Scientist: The starting design is an antibody Fv against an N-acetyltransferase from Bacillota.

The target sequence is: MIRIEYQADKNRAIALDTDKEDKRVGKIKYVEQDGNWVVNSTFVRPDYAGHGIAGLLLAEIVKQAREKGVKIVPECSYVEHTFEKREEYADVWAK

The starting Fv is: VH: QVQLQESGPGLVKPSQTLSLTCSFSGFSVSSRGGRVGWIRQPSGKGLEWLAYINRYNITSYNPSLKSRLTISKDTSKNQVSLKITSVTAADTAVYFCAREENGYFPYWGQGTLVTVSS VL: DIQMTQSTSSLSASVGDRVTITCRASQRDDLDVAWYQQKPGKAVKLLIYYNSYSYSGVPSRFSGSGSGTDYTLTISSLQQEDFATYFCQQTEHWPATFGQGTKLEIK

Predicted structure:
């Protein structure tokens, strides 16, 4: 089972496999710049690929950005591709 | 195939501005996910990250050097440039440009030596 | 800043040897460490990322491990082309920082 944990003090969210003693299997990170979140890294362990974990990580960062009223610059290619495909994220996309 | 190549002056006098250019092929600085940065290696020492620029013109600088660094890009030439002002002998190094992905550097140039000497 | 220290500046080894190169972080943390191979006049090559994952095209004899403060690159059976300088890098804590390098020389 995959649990997502937001870590505000580290500007990231992580994915944990609760069946494997909370093994960290993915992360998404940002830096704060000019009032925006520049999302610059999305990583999922190759042995966990194809299970939608990157999407869960992004959804958490989007949730947090919405709660704080900030926009996202999608420097990371995964996030940019996802924002191009999904209209549901248009409100947080810093164009 | 991704390739990067540095071009620089070889020799620069103290107090002058060092200018470096990275030319690359096999990707564009306008491409999704691309960051191009500069890393230097003084003789017999470790590597030091200097700066990045991305497709959105967002720049990031090593804070120990930030006041002296300017990174820029020329999308039409597929080039990234770095300037270092007020150089001293401590700026003598091999300078590399590299493409960054997710915090690490899968693609590097061969490096160019810059010597700061009177 | 997190400093990465490679305390061994050079190692001598023979073809076929198992070689281990160590990198130590200045603070215990949940780091992501990469390993690079450098030869004079050549582009640097990425070998290992996120502590233990081989980059595309890297021979299986290269492996990485580590946690906390101690991280290692292992070459299980040294080949002639593996004589080079190896250095580590962390990027979890901005700015990215590198080790000083370990030169692997023929014995």
């Amino acid at each position: 089972m995959i649990r997502i944990e937001y870590q505000a003090d580290k500007n990231r969210a992580i994915a944990l496999d609760t069946d494997k003693e909370d093994k960290r299997v993915g992360k998404i990170k940002y830096v704060e710049q000019d009032g925006n979140w520049v999302v610059n890294s999305t990583f999922v362990r190759p042995d966990y690929a194809g299970h939608g974990i990157a999407g869960l990580l992004l959804a958490e960062i989007v949730k947090q950005a919405r709660e704080k009223g900030v926009k996202i610059v999608p420097e990371c290619s995964y996030v940019e591709h996802t924002f191009e495909k999904r209209e549901e994220y248009a409100d947080v996309w810093a164009k | 195939q991704v390739q990067l190549q540095e071009s620089g002056p070889g020799l620069v006098k103290p107090s002058q501005t060092l200018s470096l250019t990275c030319s690359f092929s096999g990707f564009s600085v306008s491409s999704r996910g691309g960051r191009v940065g500069w890393i230097r290696q003084p003789s017999g020492k470790g590597l030091e990250w200097l700066a990045y620029i991305n497709r959105y013109n967002i720049t990031s600088y090593n804070p120990s050097l930030k006041s002296r660094l300017t990174i820029s890009k020329d999308t039409s030439k597929n080039q990234v440039s770095l300037k270092i002002t007020s150089v001293t002998a401590a700026d003598t190094a091999v300078y590399f440009c590299a493409r960054e992905e997710n915090g690490y550097f899968p693609y590097w140039g061969q490096g160019t030596l810059v010597t700061v000497s009177s | 800043d997190i400093q990465m220290t490679q305390s061994t500046s050079s190692l001598s080894a023979s073809v076929g040897d198992r070689v281990t190169i160590t990198c130590r972080a200045s603070q215990r943390d949940d780091l992501d460490v990469a390993w690079y191979q450098q030869k004079p006049g050549k582009a640097v090559k990425l070998l290992i990322y996120y502590n233990s994952y081989s980059y595309s095209g890297v021979p299986s004899r290269f492996s990485g491990s580590g946690s906390g403060t101690d991280y290692t690159l292992t070459i299980s059976s040294l080949q002639q082309e593996d004589f080079a300088t190896y250095f580590c890098q962390q990027t979890e804590h901005w700015p990215a920082t590198f080790g000083q390098g370990t030169k692997l020389e023929i014995k």

With each chain numbered sequentially, how does the antibody sit?

Colleague: VH meets an acidic patch, with Arg32, Arg35 and Arg55 forming salt bridges among target Glu75, Glu80 and Glu84. VL meets a basic patch, with Asp29, Asp30, Asp32 and Glu92 facing target Lys10, Arg12, Arg24, Lys27 and Lys29. VL tyrosines also gather around target Phe43. All structures and binding outcomes here are computer predictions, not measurements.

Scientist: VH Asn102 hydrogen-bonds to the backbone of target Thr42. Is predicted binding worse or better with VH N102Y?

Colleague: Far worse. The mutant has no reliable bound structure, so I can only infer that tyrosine is too bulky for this spot. The starting design remains our template, the design we build on.

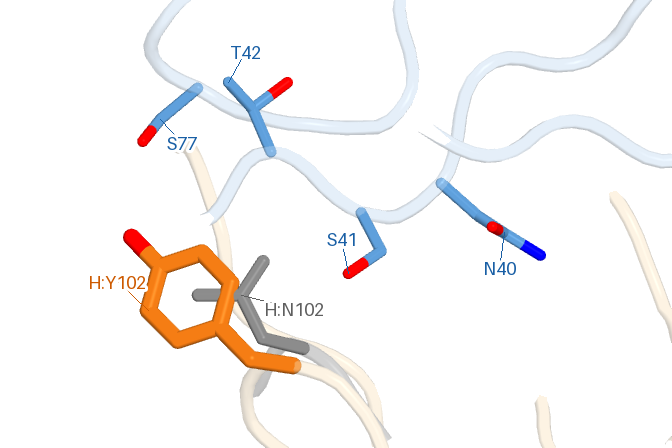
VH N102Y near target Asn40, Ser41, Thr42 and Ser77, with the old side chain gray, the new one orange and target residues blue. Each close-up shows one of several predicted models, with close polar atoms joined by dashes; the text follows the consensus of the predictions, so the two can differ.

Scientist: VL His93 has no lasting contact with the target. Could you check whether VL H93R makes a stronger partner than the template?

Colleague: No, a roughly equivalent one is predicted, so histidine stays. The arginine lies near target Lys10, whose like charge presumably offers it nothing.

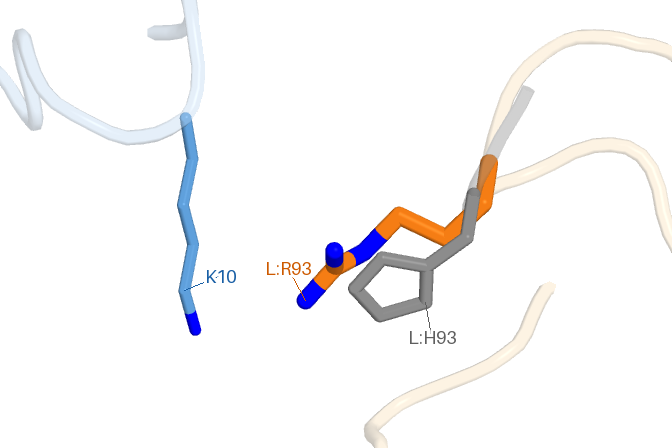
VL H93R beside target Lys10.

Scientist: Consider VH R55K, where the arginine forms a salt bridge with target Glu80. Does it raise, lower or preserve binding?

Colleague: It raises predicted binding, and this mutant becomes the template. Lysine keeps the same bridge. Its smaller charged group may fit more easily, though the contacts don't explain the gain.

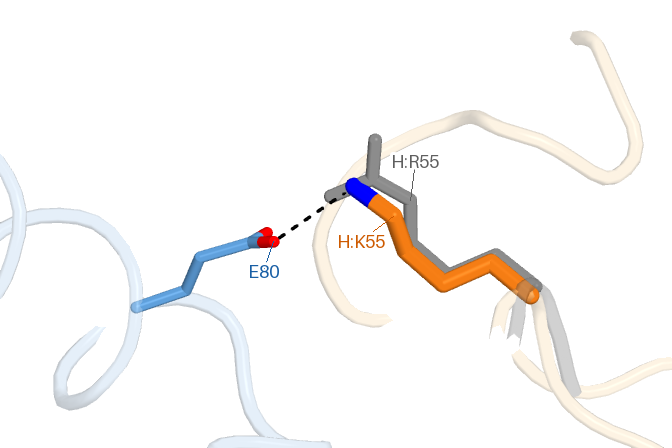
VH R55K beside target Glu80.

Scientist: VH Ile58 grazes target Gln33, Val38 and Val73, VL Asp32 pairs with target Lys27, and VL Thr91 brushes target Lys29. Say what VH I58T + VL D32S + VL T91S does to the interaction.

Colleague: It tightens the modelled interaction, and all three substitutions enter the template. VH Thr58 rests against target Gln33, VL Ser32 hydrogen-bonds to target Lys27 and Lys29, and the VL Ser91 backbone also bonds to that Lys29. Target Arg12 switches its salt bridge from VL Asp30 to VL Asp29. Small polar residues may let these surfaces settle together, but no single substitution can take the credit.

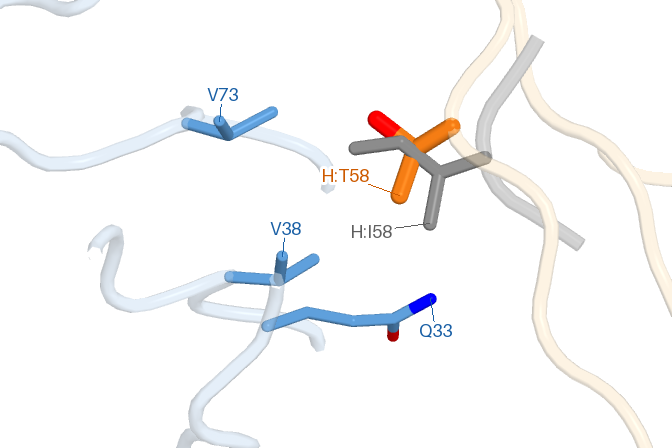
VH I58T with target Gln33, Val38 and Val73.

Scientist: VH Gly33 lightly touches target Glu75 and Ser77. Is the binder improved by VH G33A?

Colleague: It appears not; predicted binding worsens. Alanine presses against target Glu75, Cys76 and Glu80 and makes a backbone hydrogen bond to the last, but VH Arg32 loses its packing against target Ser77, Glu80 and His81. The added methyl probably costs its neighbour more than it gains, so glycine stays.

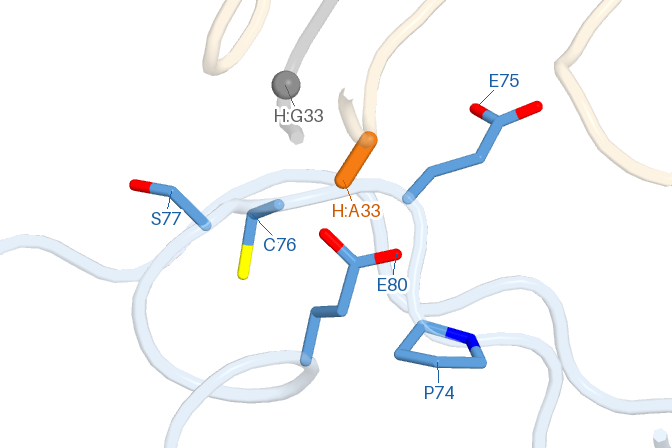
VH G33A with target Glu75, Cys76, Ser77 and Glu80.

Scientist: Besides that packing, VH Arg32 bridges to target Glu80 and Glu84. VL Tyr49 skims target Phe43, while VL Tyr50 lies against it and hydrogen-bonds to target Ser41. Would you expect VH R32N + VL Y49F + VL Y50D to help engagement?

Colleague: No, it is expected to hinder engagement greatly, and the template stands. VL Phe49 contacts target Phe43 and Pro46, and VL Asp50 bridges to target Arg24 and Arg45, but VH Asn32 hardly reaches target Ser77 and the antibody shifts. Losing the arginine's reach and charge is a plausible cause, though it can't be separated from the other changes.

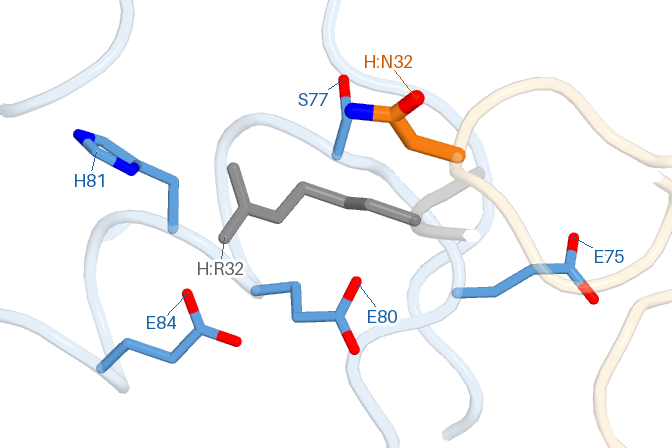
VH R32N with target Ser77, Glu80, His81 and Glu84.

Scientist: VH Arg35 forms a salt bridge with target Glu75, and VH Asn54 hydrogen-bonds to it. VL Glu92 bridges to target Arg12, Lys27 and Lys29. Is binding worse or better with VH R35H + VH N54Y + VL E92W?

Colleague: Much worse in the prediction, so none is kept. VH His35 bonds to the backbone of target Glu75, and VH Tyr54 leans on target Asn40 and Glu75. VL Trp92 touches the same basic residues as the glutamate but cannot balance their charge. I suspect that loss, although the VH substitutions may contribute.

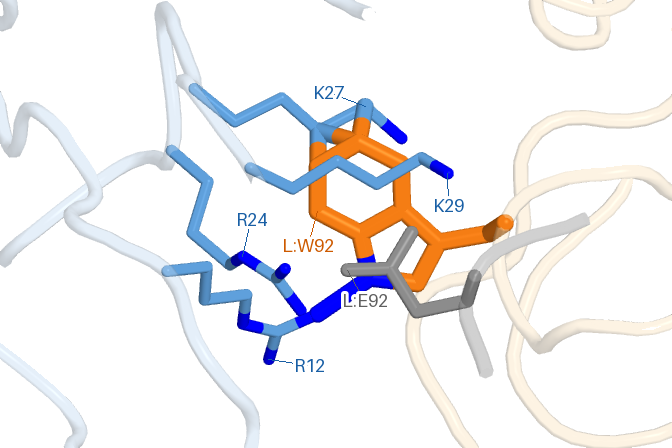
VL E92W among target Arg12, Arg24, Lys27 and Lys29.

Scientist: VH Tyr52 makes no consistent target contact. Could you check whether VH Y52W gives a stronger partner than the template?

Colleague: No, a far weaker one is predicted, with no dependable placement on the target. Tyrosine stays. Contacts don't explain this, but the larger ring might crowd the interface or disturb its own loop.

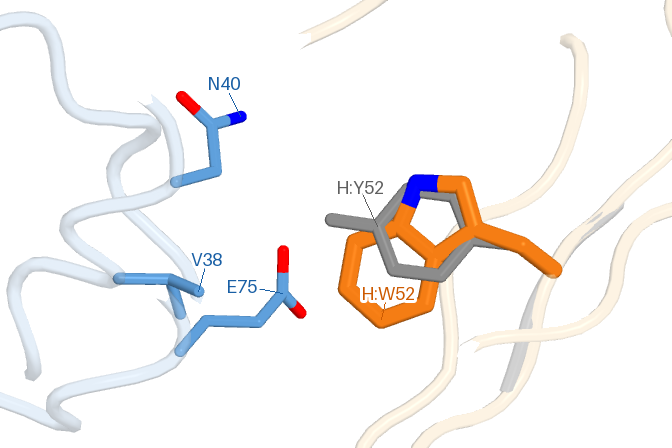
VH Y52W laid onto the template's pose, near target Val38, Asn40 and Glu75.

Scientist: Consider VL W94F, where the tryptophan rests on target Val31. Does it raise, lower or preserve binding?

Colleague: It lowers computed binding, so tryptophan is retained. Phenylalanine makes no steady contact, and the bridge from VL Asp29 to target Arg12 also disappears. The smaller ring probably falls short of the valine.

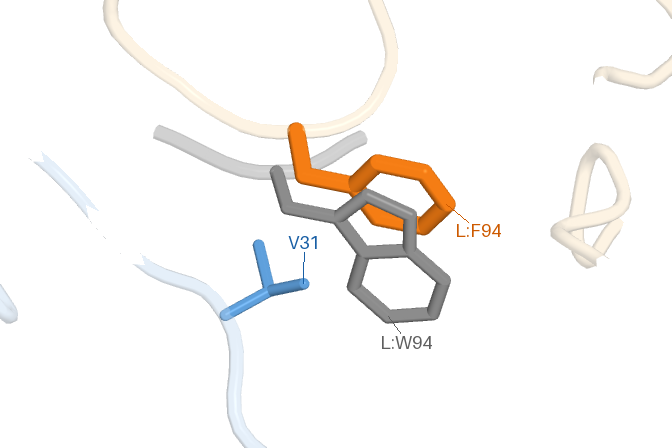
VL W94F beside target Val31.

Scientist: VH Arg35 still lies against target Glu75 in a salt bridge. Say what VH R35S does to the interaction.

Colleague: It tightens the predicted interaction and joins the template. Serine only grazes target Glu75, but VH Tyr56 gains a hydrogen bond to target Trp93 and packing against target Lys95. VH Ser60 also replaces the VH Thr59 backbone in bonding to target Gln33. Removing bulk may let that neighbouring loop seat better, outweighing the lost bridge.

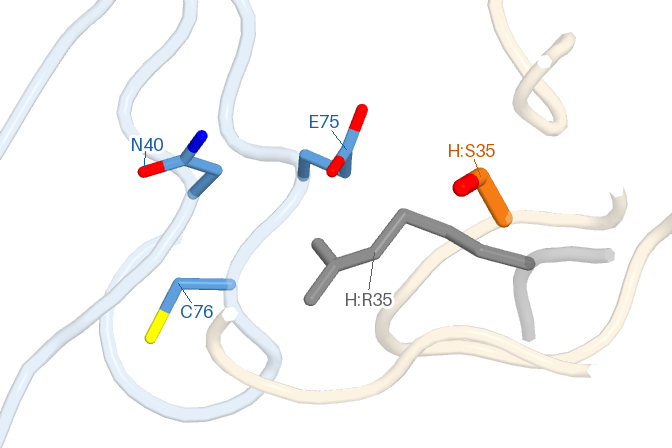
VH R35S with target Asn40, Glu75 and Cys76.

Scientist: VH Thr59 now just brushes target Gln33. Is the binder improved by VH T59K?

Colleague: It appears not; predicted binding hardly changes, and threonine stays. Lysine brushes the same residue, and its charge seems to find no partner.

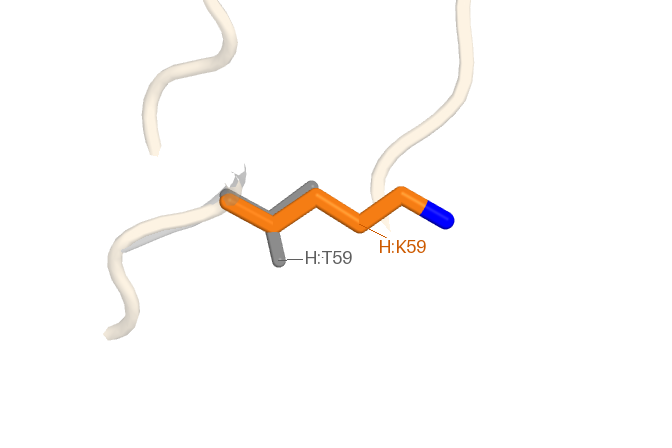
VH T59K, with no target residue close enough to draw.

Scientist: VL Asp29 lies against target Lys10 and bridges to both it and target Arg12. Would you expect VL D29L to help engagement?

Colleague: No, it is predicted to hinder engagement severely, so aspartate stays. Leucine holds no stable contact. VL Asp30 picks up target Arg12, but VL Ser32 loses its bonds to target Lys27 and Lys29. The negative charge likely anchors this loop to the basic patch, which a hydrophobic side chain cannot do.

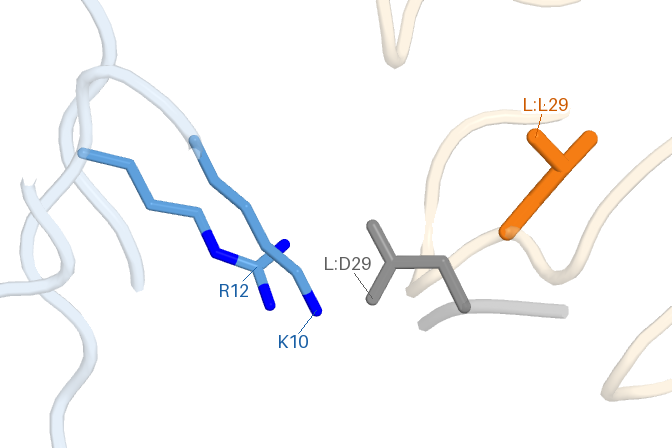
VL D29L with target Lys10 and Arg12.

Scientist: VL Ala96 has no regular contact with the target. Is binding worse or better with VL A96P?

Colleague: Neither; modelled binding is about the same, and alanine is kept. Proline makes no lasting contact either, and the loop apparently tolerates its rigidity.

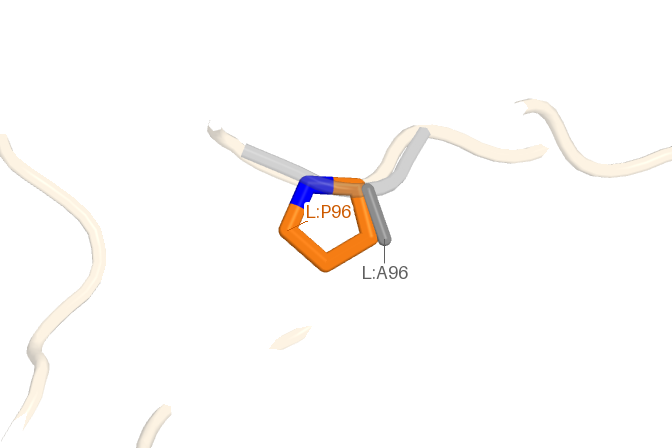
VL A96P, with no target residue near enough to show.

Scientist: In the current template, VL His93 sits against target Lys10. Could you check whether VL H93R gives a stronger partner in this setting?

Colleague: No, a comparable one is predicted, so the template is unchanged. Arginine rests on the same lysine, seemingly adding nothing to what histidine supplies.

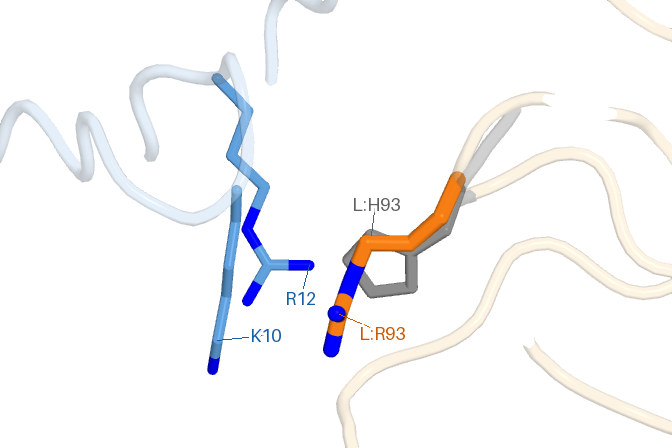
VL H93R with target Lys10 and Arg12.

Scientist: Consider VH N54H + VL Y50R + VL S91T. VH Asn54 hydrogen-bonds to target Glu75, VL Tyr50 contacts target Ser41 and Phe43, and the VL Ser91 backbone bonds to target Lys29. Does the combination raise, lower or preserve binding?

Colleague: It lowers predicted binding sharply and is dropped. No trustworthy complex emerges, so blame is hard to assign. VL Arg50 would put positive charge near the target's basic patch, and VH His54 might spoil a close hydrogen bond.

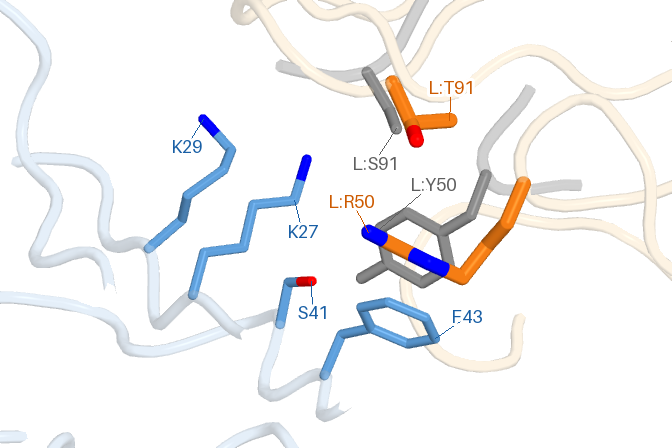
VL Y50R + VL S91T with target Lys27, Lys29, Ser41 and Phe43.

Scientist: VH Lys55 lies along target Glu80 and pairs with its charge. Say what VH K55Y does to the interaction.

Colleague: It loosens the computed interaction, so lysine stays. Tyrosine finds no steady partner, and VH Arg32 loses its hold on target Ser77 and His81. Both arginine and lysine form the bridge here, suggesting that this position needs a positive charge.

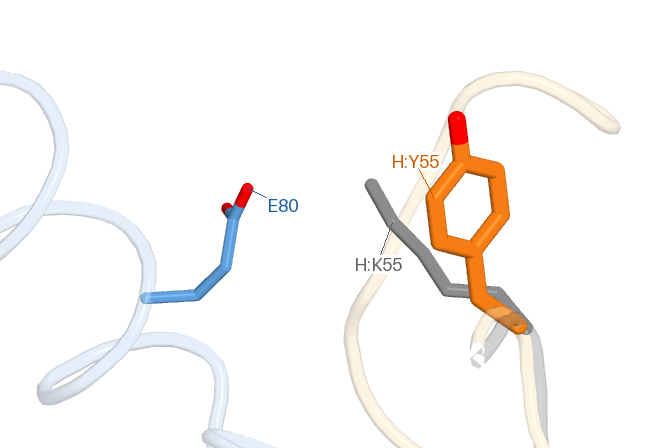
VH K55Y beside target Glu80.

Scientist: VH Tyr56 nestles among target Val73, Pro74, Glu80 and Lys95, hydrogen-bonding to target Glu80 and Trp93. VH Thr59 skims target Gln33, and VL Asp29 bridges to target Lys10 and Arg12. Would you expect VH Y56R + VH T59I + VL D29G to help engagement?

Colleague: No, predicted engagement is far poorer, with no convincing bound arrangement, and the template stands. Losing the aspartate fits the result for VL D29L, and losing the tyrosine's ring may add to the damage, but this mutant isolates neither.

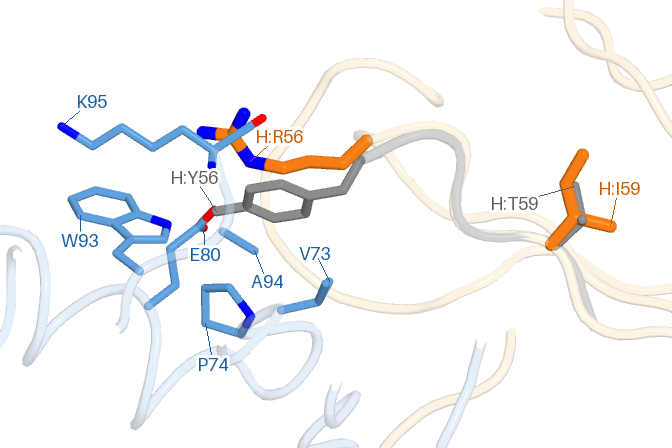
VH Y56R + VH T59I laid onto the template's pose, near target Val73, Pro74, Glu80, Trp93 and Lys95.

Scientist: Which design comes out best overall?

Colleague: The one carrying VH R35S + VH R55K + VH I58T + VL D32S + VL T91S. It is predicted to bind far better than the start, with a confidently modelled interface.

Its sequence is: VH: QVQLQESGPGLVKPSQTLSLTCSFSGFSVSSRGGSVGWIRQPSGKGLEWLAYINKYNTTSYNPSLKSRLTISKDTSKNQVSLKITSVTAADTAVYFCAREENGYFPYWGQGTLVTVSS VL: DIQMTQSTSSLSASVGDRVTITCRASQRDDLSVAWYQQKPGKAVKLLIYYNSYSYSGVPSRFSGSGSGTDYTLTISSLQQEDFATYFCQQSEHWPATFGQGTKLEIK

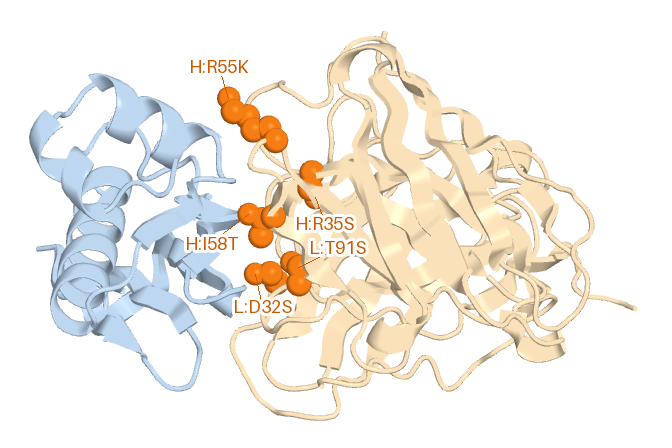
The final complex, with the target pale blue, the binder pale orange and side chains that differ from the start as orange spheres.

Scientist: What does this target want from a binder?

Colleague: The predictions favor matching each charged patch with its opposite. Toward target Glu80 and Glu84, that means VH Arg32 and a positive residue at VH 55, preferably lysine. Toward the basic patch, it means VL Asp29, Asp30 and Glu92, with the clearest evidence for VL Asp29. Aromatic rings supply the packing: VH Tyr56 by target Val73 and Pro74, VL Tyr50 and Tyr53 on target Phe43, and VL Trp94 on target Val31.

They also favor small residues in between: glycine at VH 33, serine at VH 35 and, as a group, VH Thr58 with VL Ser32 and Ser91. VH Asn54 keeps a hydrogen bond to target Glu75. The substitutions tried alone at VH 59, VL 93 and VL 96 make little difference.

They argue against adding bulk at VH 33, 52 or 102, shrinking VL Trp94, or removing the charge at VH 55 or VL 29. Judge each side chain by its effect on its neighbours too, since predicted binding falls with the extra contacts of VH G33A and rises when VH R35S gives up a salt bridge.